# Substitutions in a minibinder against a ribose-phosphate pyrophosphokinase family protein

Target sequence: MIKYKIEDMTTNVTVTTRKGGEVNVDINVGSQLPYLRHGMQVLVMAHLNTPEMQVALSHVMDALRYQFPGANFVLEMDYVPYGRQDRRCNAGEALGIKVFGAYINAMDFDAVMISDPHSDVTGACIERVEIIDQVDIFGKVHNFGAGWYIVAPDMGAKKKAEKFARETCAFGVITCYKERDMHTGEITSQGIIGAENVPKGAKLFVLDDICDGGRTFVGVRELLEQLEPETVELAVTHGIFSYGTHVVAKVFDRVYTTASWNPELKSEGNIEVVPL

Starting binder sequence: VSSFFRRLARLFLGRLERIARRNGSSDARSQFEKKYSKRPTARIAIRRFGSLSEFLRWAERLRAS

The two are predicted to dock like this:
């Protein structure tokens, strides 16, 4: 989905793919041309979760710049594709986030707003980037100073959990870890760093950027049971939910997420979609 | 007023409120400006409103109405 906002108006872009695989866009300008002026602010909102929409964005920007010469353009894409391709694991692999960043940078936005990028590499690849972080998104869902501990589901999430706890005045951070044998896949060790600082009956807020299949979070929830918590909640910025929302909804008391990946995702049961 | 600036008002006021909760209200705007004044969206707001202080005053009036 791609749309743009000028003044109080929101316009949906029409994106089609022709039989030959060519993307075609229409920005649906309508009868607003008499109000076009130099220096206006255009907010472009895009869900770039498919290659079709990624290609479409560049076509949209060509059409917008033709119709609104001299306007300032801000992109809000929230979910950044290829964020997990921030390393060359094998010699023949692309560094996908670098390729995507160069593509976005060629569109020459005045600012690019992204939400909770996977790593610092994502922000480094995009010019004039503004990061909407986990605190901006989830910081208001509780008074975290009232007995909440932030849980990093793995060592990679520790830095973000610490930032969140500091900025929300949460009671502390604990970090889950799980180590596997690379050949067998068997868990060789697992535990909770900082568990000794968490009293029984604590409120636990598991925080991460992406939920894809959800099995990792089920394992984390099982591990946290040894703390005898009052409640255990999950917050994931980008809800892909490739195996369905039920995977995590079954085991957490509440799940917070956003519509960053799926614009049609709606709150239901114990799943709460936080507005971006 | 542009939908972009209304979107930005929501973001910036949320950030300001968290800073006030952590650091106390009297220092909040100064700390906000120290942390955010060089960000791309803040620079856009400064260009349009003259300063972050003017933008934040406008944003608070918008929220109150």
């Amino acid at each position: 989905m791609i749309k743009y906002k000028i003044e109080d108006m929101t316009t949906n872009v029409t994106v089609t793919t022709r039989k030959g695989g060519e993307v075609n866009v229409d920005i649906n300008v309508g009868s607003q041309l008499p109000y076009l002026r130099h220096g206006m602010q255009v907010l472009v909102m895009a869900h770039l979760n498919t290659p079709e929409m990624q290609v479409a964005l560049s076509h949209v920007m060509d059409a917008l710049r033709y119709q609104f010469p001299g306007a300032n353009f801000v992109l809000e894409m929230d979910y950044v594709p290829y964020g997990r391709q921030d390393r060359r694991c094998n010699a023949g692999e692309a560094l996908g986030i670098k390729v995507f960043g160069a593509y976005i940078n060629a569109m020459d936005f005045d600012a690019v707003m992204i939400s909770d990028p996977h790593s610092d590499v994502t922000g480094a690849c995009i010019e004039r980037v503004e990061i909407i972080d986990q605190v901006d998104i989830f910081g208001k869902v509780h008074n975290f100073g009232a007995g909440w501990y932030i849980v990093a589901p793995d060592m990679g999430a520790k830095k973000k959990a610490e930032k969140f706890a500091r900025e929300t005045c949460a009671f502390g951070v604990i970090t889950c870890y799980k180590e596997r044998d690379m050949h067998t896949g068997e868990i060789t060790s697992q535990g909770i760093i900082g568990a000794e600082n968490v009293p029984k009956g604590a409120k636990l807020f598991v925080l991460d950027d992406i939920c894809d299949g959800g099995r990792t979070f089920v394992g984390v929830r099982e591990l946290l049971e040894q703390l005898e918590p009052e409640t255990v909640e999950l917050a994931v910025t980008h809800g892909i939910f490739s195996y369905g929302t039920h995977v995590v909804a079954k085991v957490f008391d509440r799940v917070y997420t956003t519509a960053s990946w799926n614009p049609e995702l709606k709150s239901e049961g114990n799943i709460e979609v936080v507005p971006l | 007023v542009s939908s972009f600036f209304r979107r930005l008002a929501r973001l910036f006021l949320g950030r300001l409120e968290r800073i006030a909760r952590r650091n106390g209200s009297s220092d909040a705007r100064s700390q906000f400006e120290k942390k955010y004044s060089k960000r791309p969206t803040a620079r856009i707001a400064i260009r349009r409103f003259g300063s972050l202080s003017e933008f934040l005053r406008w944003a608070e009036r918008l929220r109150a109405s």

All structures and outcomes here come from computational prediction rather than from an assay.

## S2D and F4L

Binder S2 only grazes target E7 and Q41, while F4, in the first helix, rests against target Q41, L43 and V74. For the S2D/F4L variant, binding to the target probably improves, and it becomes the parent.

D2 now lies against Q41, L4 keeps the phenylalanine's partners, and binder L8 gains contact with target M113. The smaller leucine may let the helix settle onto this largely hydrophobic patch, although either substitution could be responsible.

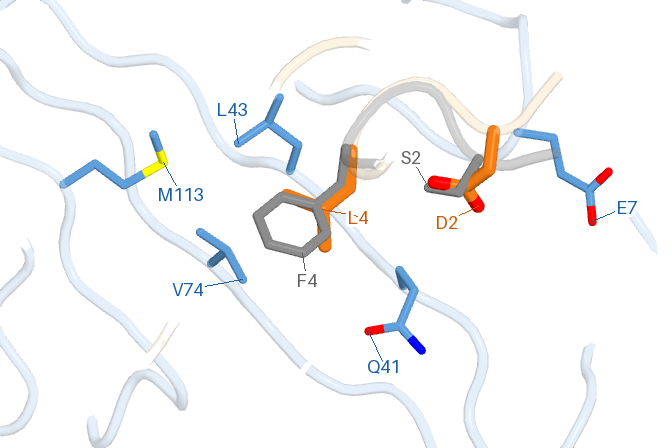
S2D and F4L near target E7, Q41, L43, V74 and M113, with old side chains gray, new ones orange and target residues blue. The close-ups each come from a single predicted structure, whose polar contacts are dashed; some don't hold up in repeat predictions, and the text doesn't count them.

## D2Y, R15Y and P40M

Binder D2 contacts target Q41. R15, in the first helix, forms salt bridges with target E130 and D136 and a hydrogen bond to the I131 backbone. P40, in the third helix, sits against target A111, R128 and V129. With all three replaced, predicted binding drops sharply.

The binder shifts, and its S3 loses target K5 and E7. Y2 has no lasting contact, Y15 retains just a hydrogen bond to E130, and M40 lies against target N72, D110 and A111. Losing the charge between two carboxylates and enlarging the proline are both plausible causes.

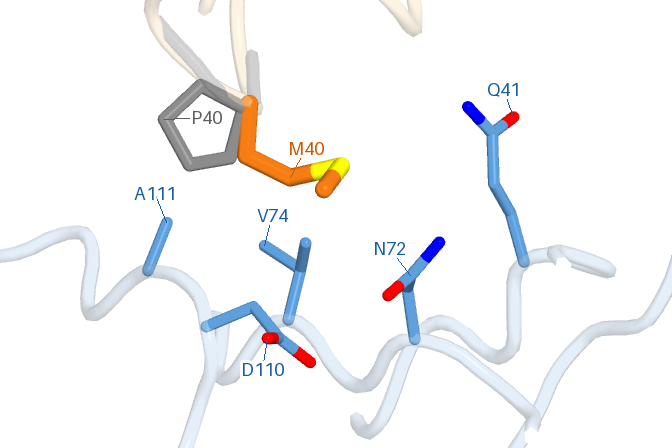
P40M near target Q41, N72, V74, D110 and A111, with the parent superposed on the new pose.

## S3A and R21K

Binder S3 touches target K5 and hydrogen-bonds to the backbone of target E7 through both its main chain and its hydroxyl. R21 has no persistent partner. Probably, S3A/R21K leaves the binder holding the target about as tightly, so the parent stays.

A3 keeps the K5 contact and the main-chain bond, suggesting that the hydroxyl is dispensable. K21 merely brushes target N143.

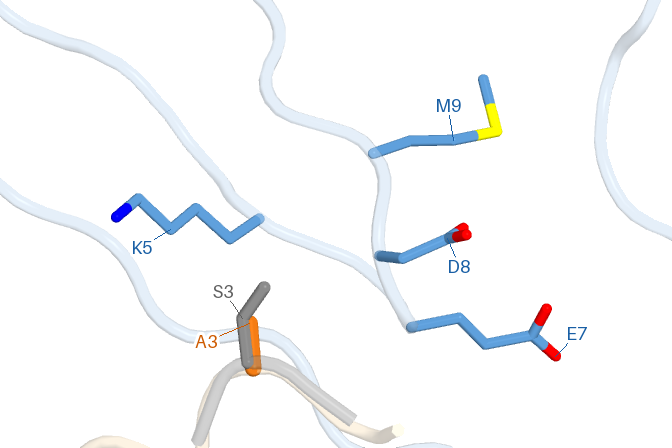
S3A beside target K5, E7, D8 and M9.

## A20E and R39Q

Binder A20 makes no regular target contact, whereas R39, in the loop before the third helix, forms a salt bridge with target E130. The variant is predicted to be about as good a binder as the parent, which is retained.

E20 finds no partner, and Q39 touches E130 without the charge pairing. That bridge may be expendable because binder R15 and T41 also engage E130.

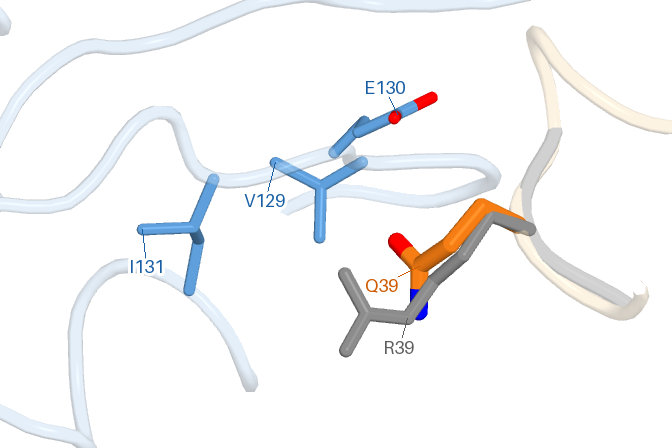
R39Q beside target V129, E130 and I131.

## S3A, S26A and R39Q

Binder S3 bonds to target E7 and R39 to target E130, while S26, in the second helix, has no stable target contact. For this variant, binding probably persists essentially unchanged, and the parent is kept.

A3 preserves the main-chain bond, Q39 still meets E130, and A26 remains unengaged. The serine hydroxyl and the arginine charge appear dispensable even together.

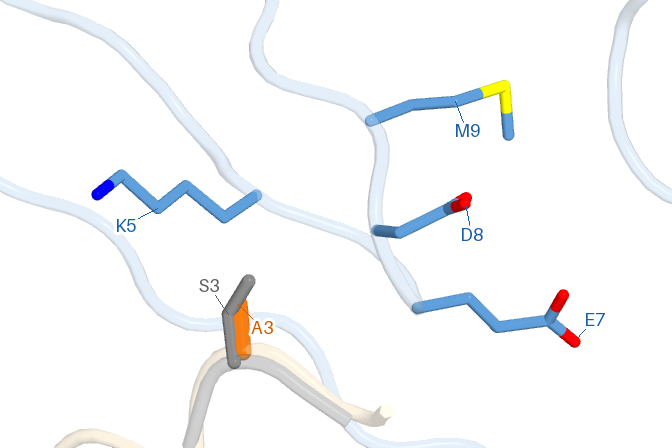
S3A with target K5, E7, D8 and M9.

## R7K, L11E and R39N

Binder R7, in the first helix, pairs with target E76, touches M113 and hydrogen-bonds to the L276 backbone. One turn along, L11 rests on target I132 and D136; R39 pairs with target E130. On substituting all three, binding falls steeply, per the model, and the variant is discarded.

No reliable pose emerges, so new contacts cannot be assigned. A glutamate beside hydrophobic I132 and acidic D136 is likely unfavorable, and lysine cannot reproduce arginine's spread of hydrogen bonds, but neither effect is isolated.

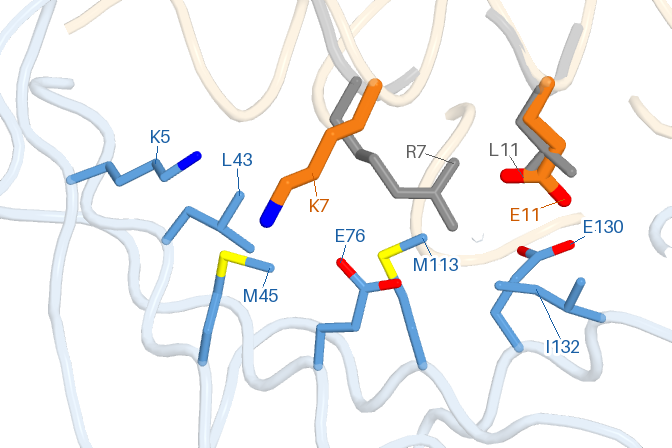
R7K and L11E superposed on the parent's pose, near target L43, E76, M113, E130 and I132.

## S3A, L8I and R39Q

Binder L8 lies against target M113, while S3 and R39 bond to target E7 and E130, respectively. These substitutions probably leave binding about as tight, and none is carried forward.

The β-branched I8 loses M113, A3 and Q39 keep their reduced contacts, and binder P40 gains contact with E130. The M113 contact at position 8 seems to contribute little.

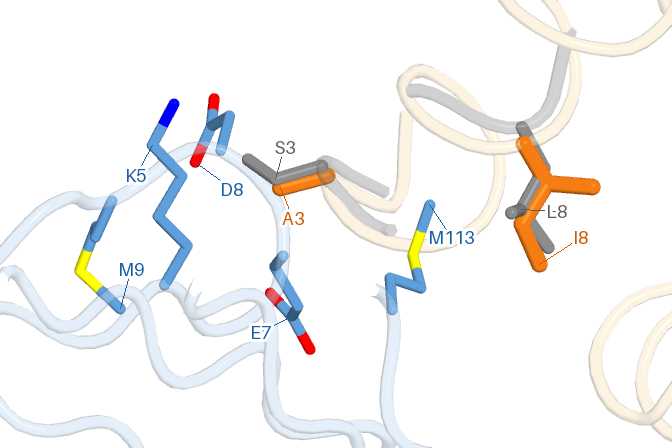
S3A and L8I near target K5, E7, D8, M9 and M113.

## R18I, P40I and T41R

Binder R18 touches target V135 and pairs with D136. P40 sits on target A111, R128 and V129, and T41 contacts target M113 while hydrogen-bonding to E130. The variant is predicted to be a much worse binder than the parent and is set aside.

I18 exchanges the salt bridge for contacts with target G139 and K140, I40 leaves A111, and R41 leaves M113 but bridges E130 and D136. The pose shifts, breaking the bonds from binder S3 to target E7. Larger residues at 40 and 41 may displace the binder at a cost that new salt bridges cannot repay, though R18I may also contribute.

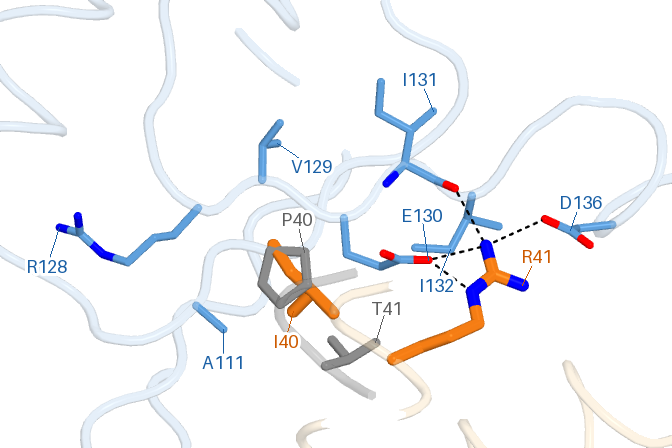
P40I and T41R near target A111, R128, V129, E130, I131, I132 and D136.

## S3A and K35R

Binder S3 bonds to target E7, and K35, in the second helix, pairs with target E167. For S3A/K35R, binding probably remains much the same, and the parent stands.

A3 again holds the main-chain bond. R35 keeps the salt bridge but approaches the like-charged target K163, which may offset any benefit.

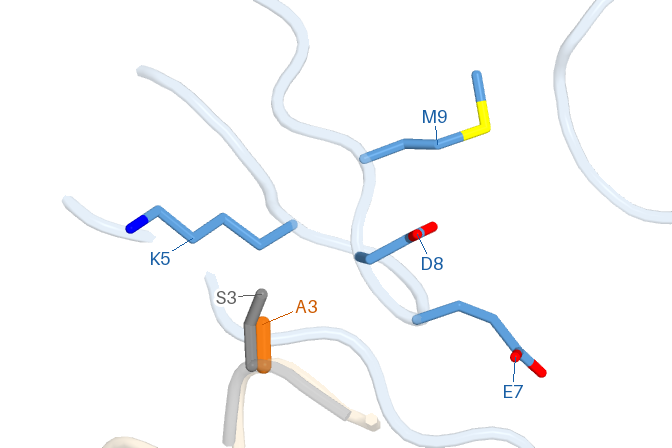
S3A next to target K5, E7, D8 and M9.

## S3A and L8I

Binder S3 engages target K5 and E7, and L8 touches target M113. With both replaced, modelled binding holds roughly steady, so the parent is unchanged.

The hydroxyl bond and the M113 contact disappear as before. Since R39 is intact here, the earlier tolerance of these losses apparently did not depend on R39Q.

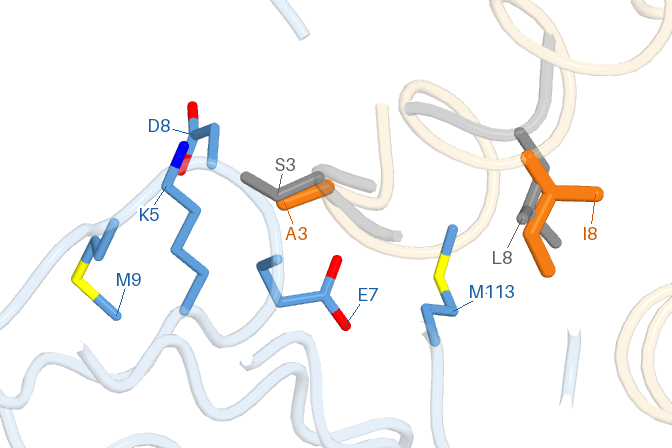
S3A and L8I with target K5, E7, D8, M9 and M113.

## R21K and R39Q

Binder R21 lacks a consistent partner, and R39 pairs with target E130. Probably, R21K/R39Q leaves the binder attached about as tightly, and neither substitution is adopted.

K21 is likewise unengaged and Q39 stays against E130, again suggesting that position 39 needs no charge.

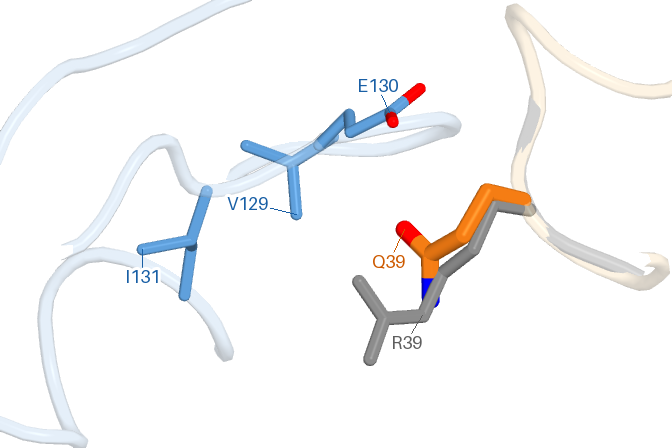
R39Q with target V129, E130 and I131.

## R15K and I44M

Binder R15 links target E130, D136 and the I131 backbone. I44, in the third helix, lightly touches target Q41, V74, D110 and A111. The variant is predicted to be a far poorer binder than the parent and is rejected.

K15 keeps only the D136 bridge, while M44 settles against V74 and D110. Binder K35 and R39 also lose their salt bridges, though R6 gains one with target D8. Together with R15Y, this suggests that the site needs arginine's branched, multiply bonding group rather than charge alone, but I44M could share the blame.

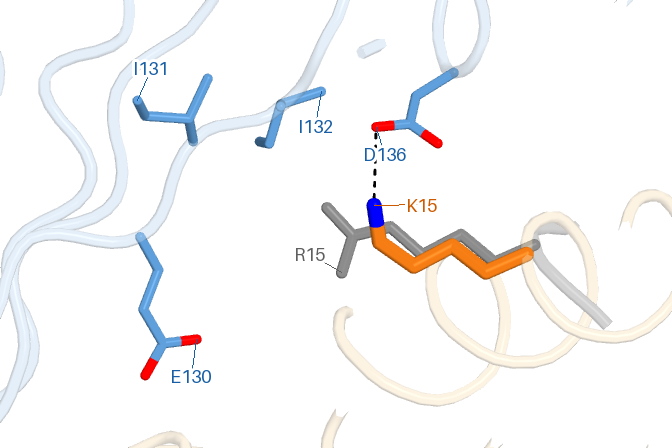
R15K beside target E130, I131, I132 and D136.

## R10E and R39Q

Binder R10 hydrogen-bonds to the backbone of the target's last residue, L276, and R39 pairs with target E130. For R10E/R39Q, binding probably changes little, and the parent is retained.

E10 loses its contact, while Q39 still touches E130. Tolerance of a charge reversal suggests that position 10 is peripheral.

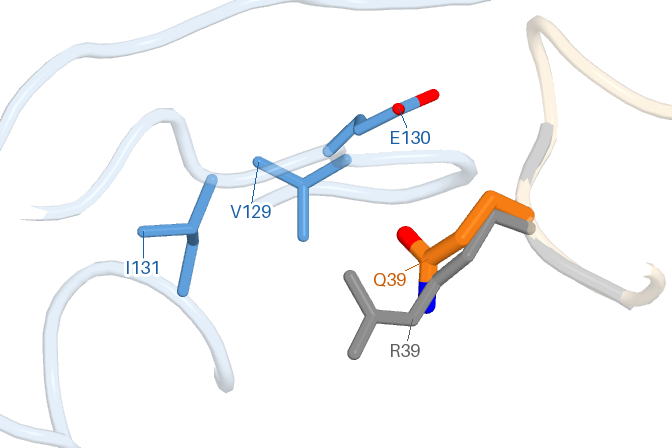
R39Q near target V129, E130 and I131.

## F12Y, L16F and R47K

Binder F12 and L16, in the first helix, make no sustained target contact, and R47, in the third, just reaches target N72. With these substitutions, binding rises, per the model, and the variant becomes the parent.

Y12 hydrogen-bonds to target E130, and binder R7 lies more closely against target E76. Neither F16 nor K47 engages the target. The added hydroxyl is the most direct explanation, although effects of the other two on the binder's fold cannot be excluded.

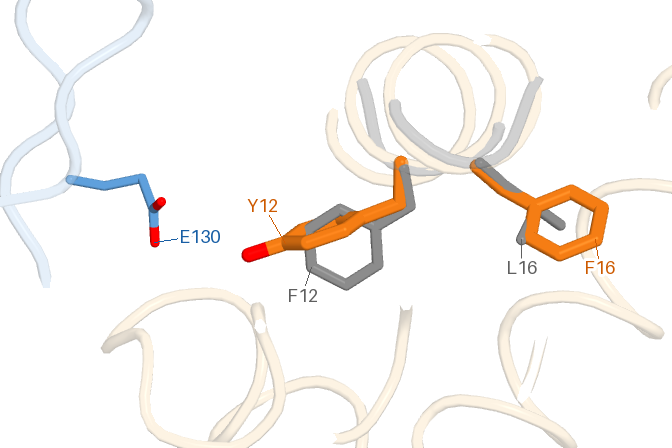
F12Y and L16F, shown with target E130.

## K35A and P40L

In the new parent, binder K35 only skims target E167, while P40 rests on target A111, R128 and V129. Probably, K35A/P40L leaves the binder holding the target far less tightly, so the parent stays.

A35 has no contact and L40 loses V129. Binder D2, R7 and Y12 also lose target Q41, L43 and E130, respectively. Because K35 was hardly engaged, the likelier cause is leucine fitting poorly in the proline's place, consistent with the P40M and P40I variants.

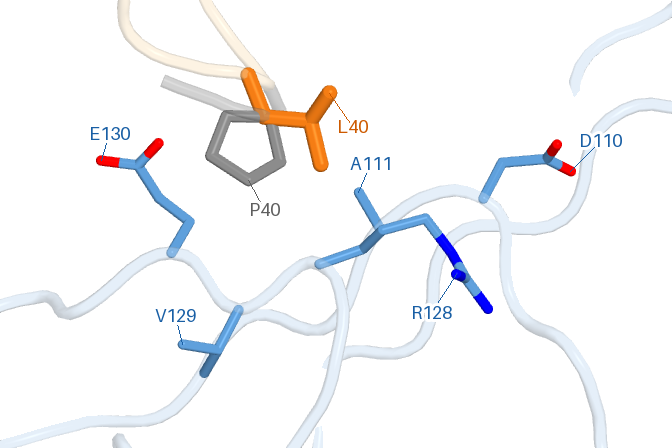
P40L near target D110, A111, R128, V129 and E130.

## The resulting design

The best design carries S2D, F4L, F12Y, L16F and R47K. It has a confidently modelled interface and is predicted to bind far better than the starting binder.

Final binder sequence: VDSLFRRLARLYLGRFERIARRNGSSDARSQFEKKYSKRPTARIAIKRFGSLSEFLRWAERLRAS

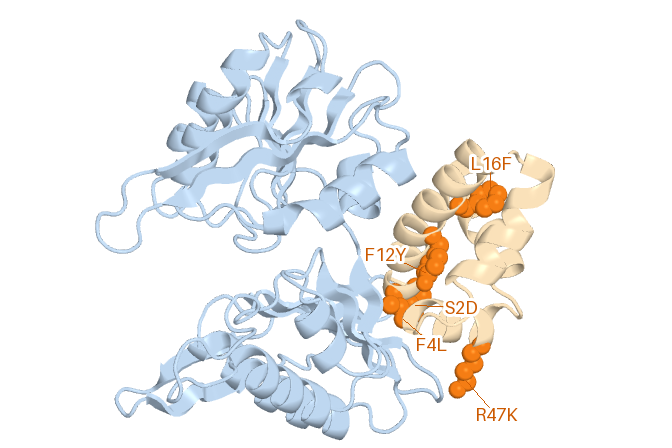
The final complex, with the target pale blue, the binder pale orange and side chains that differ from the start as orange spheres.

## What the predictions favor

The predictions favor a first helix that combines hydrophobic contact with well-placed arginines: leucine at binder position 4 against target L43 and V74, R7 at target E76, L11 on target I132, and R15 and R18 at target D136. Target E130 is the polar hub, engaged by binder R15, T41 and the hydroxyl of Y12. In the third helix, compact P40 and T41 appear to suit the target strand around V129 and E130.

Binder position 3 seems to need its main-chain bond but not its hydroxyl, and positions 8, 10, 20, 21, 26 and 39 accept certain substitutions without predicted gain. The changes to avoid are bulk at 40 or 41, loss of arginine at 15, and probably an acid at 11 or lysine at 7, with the caveat that each was examined only alongside other substitutions.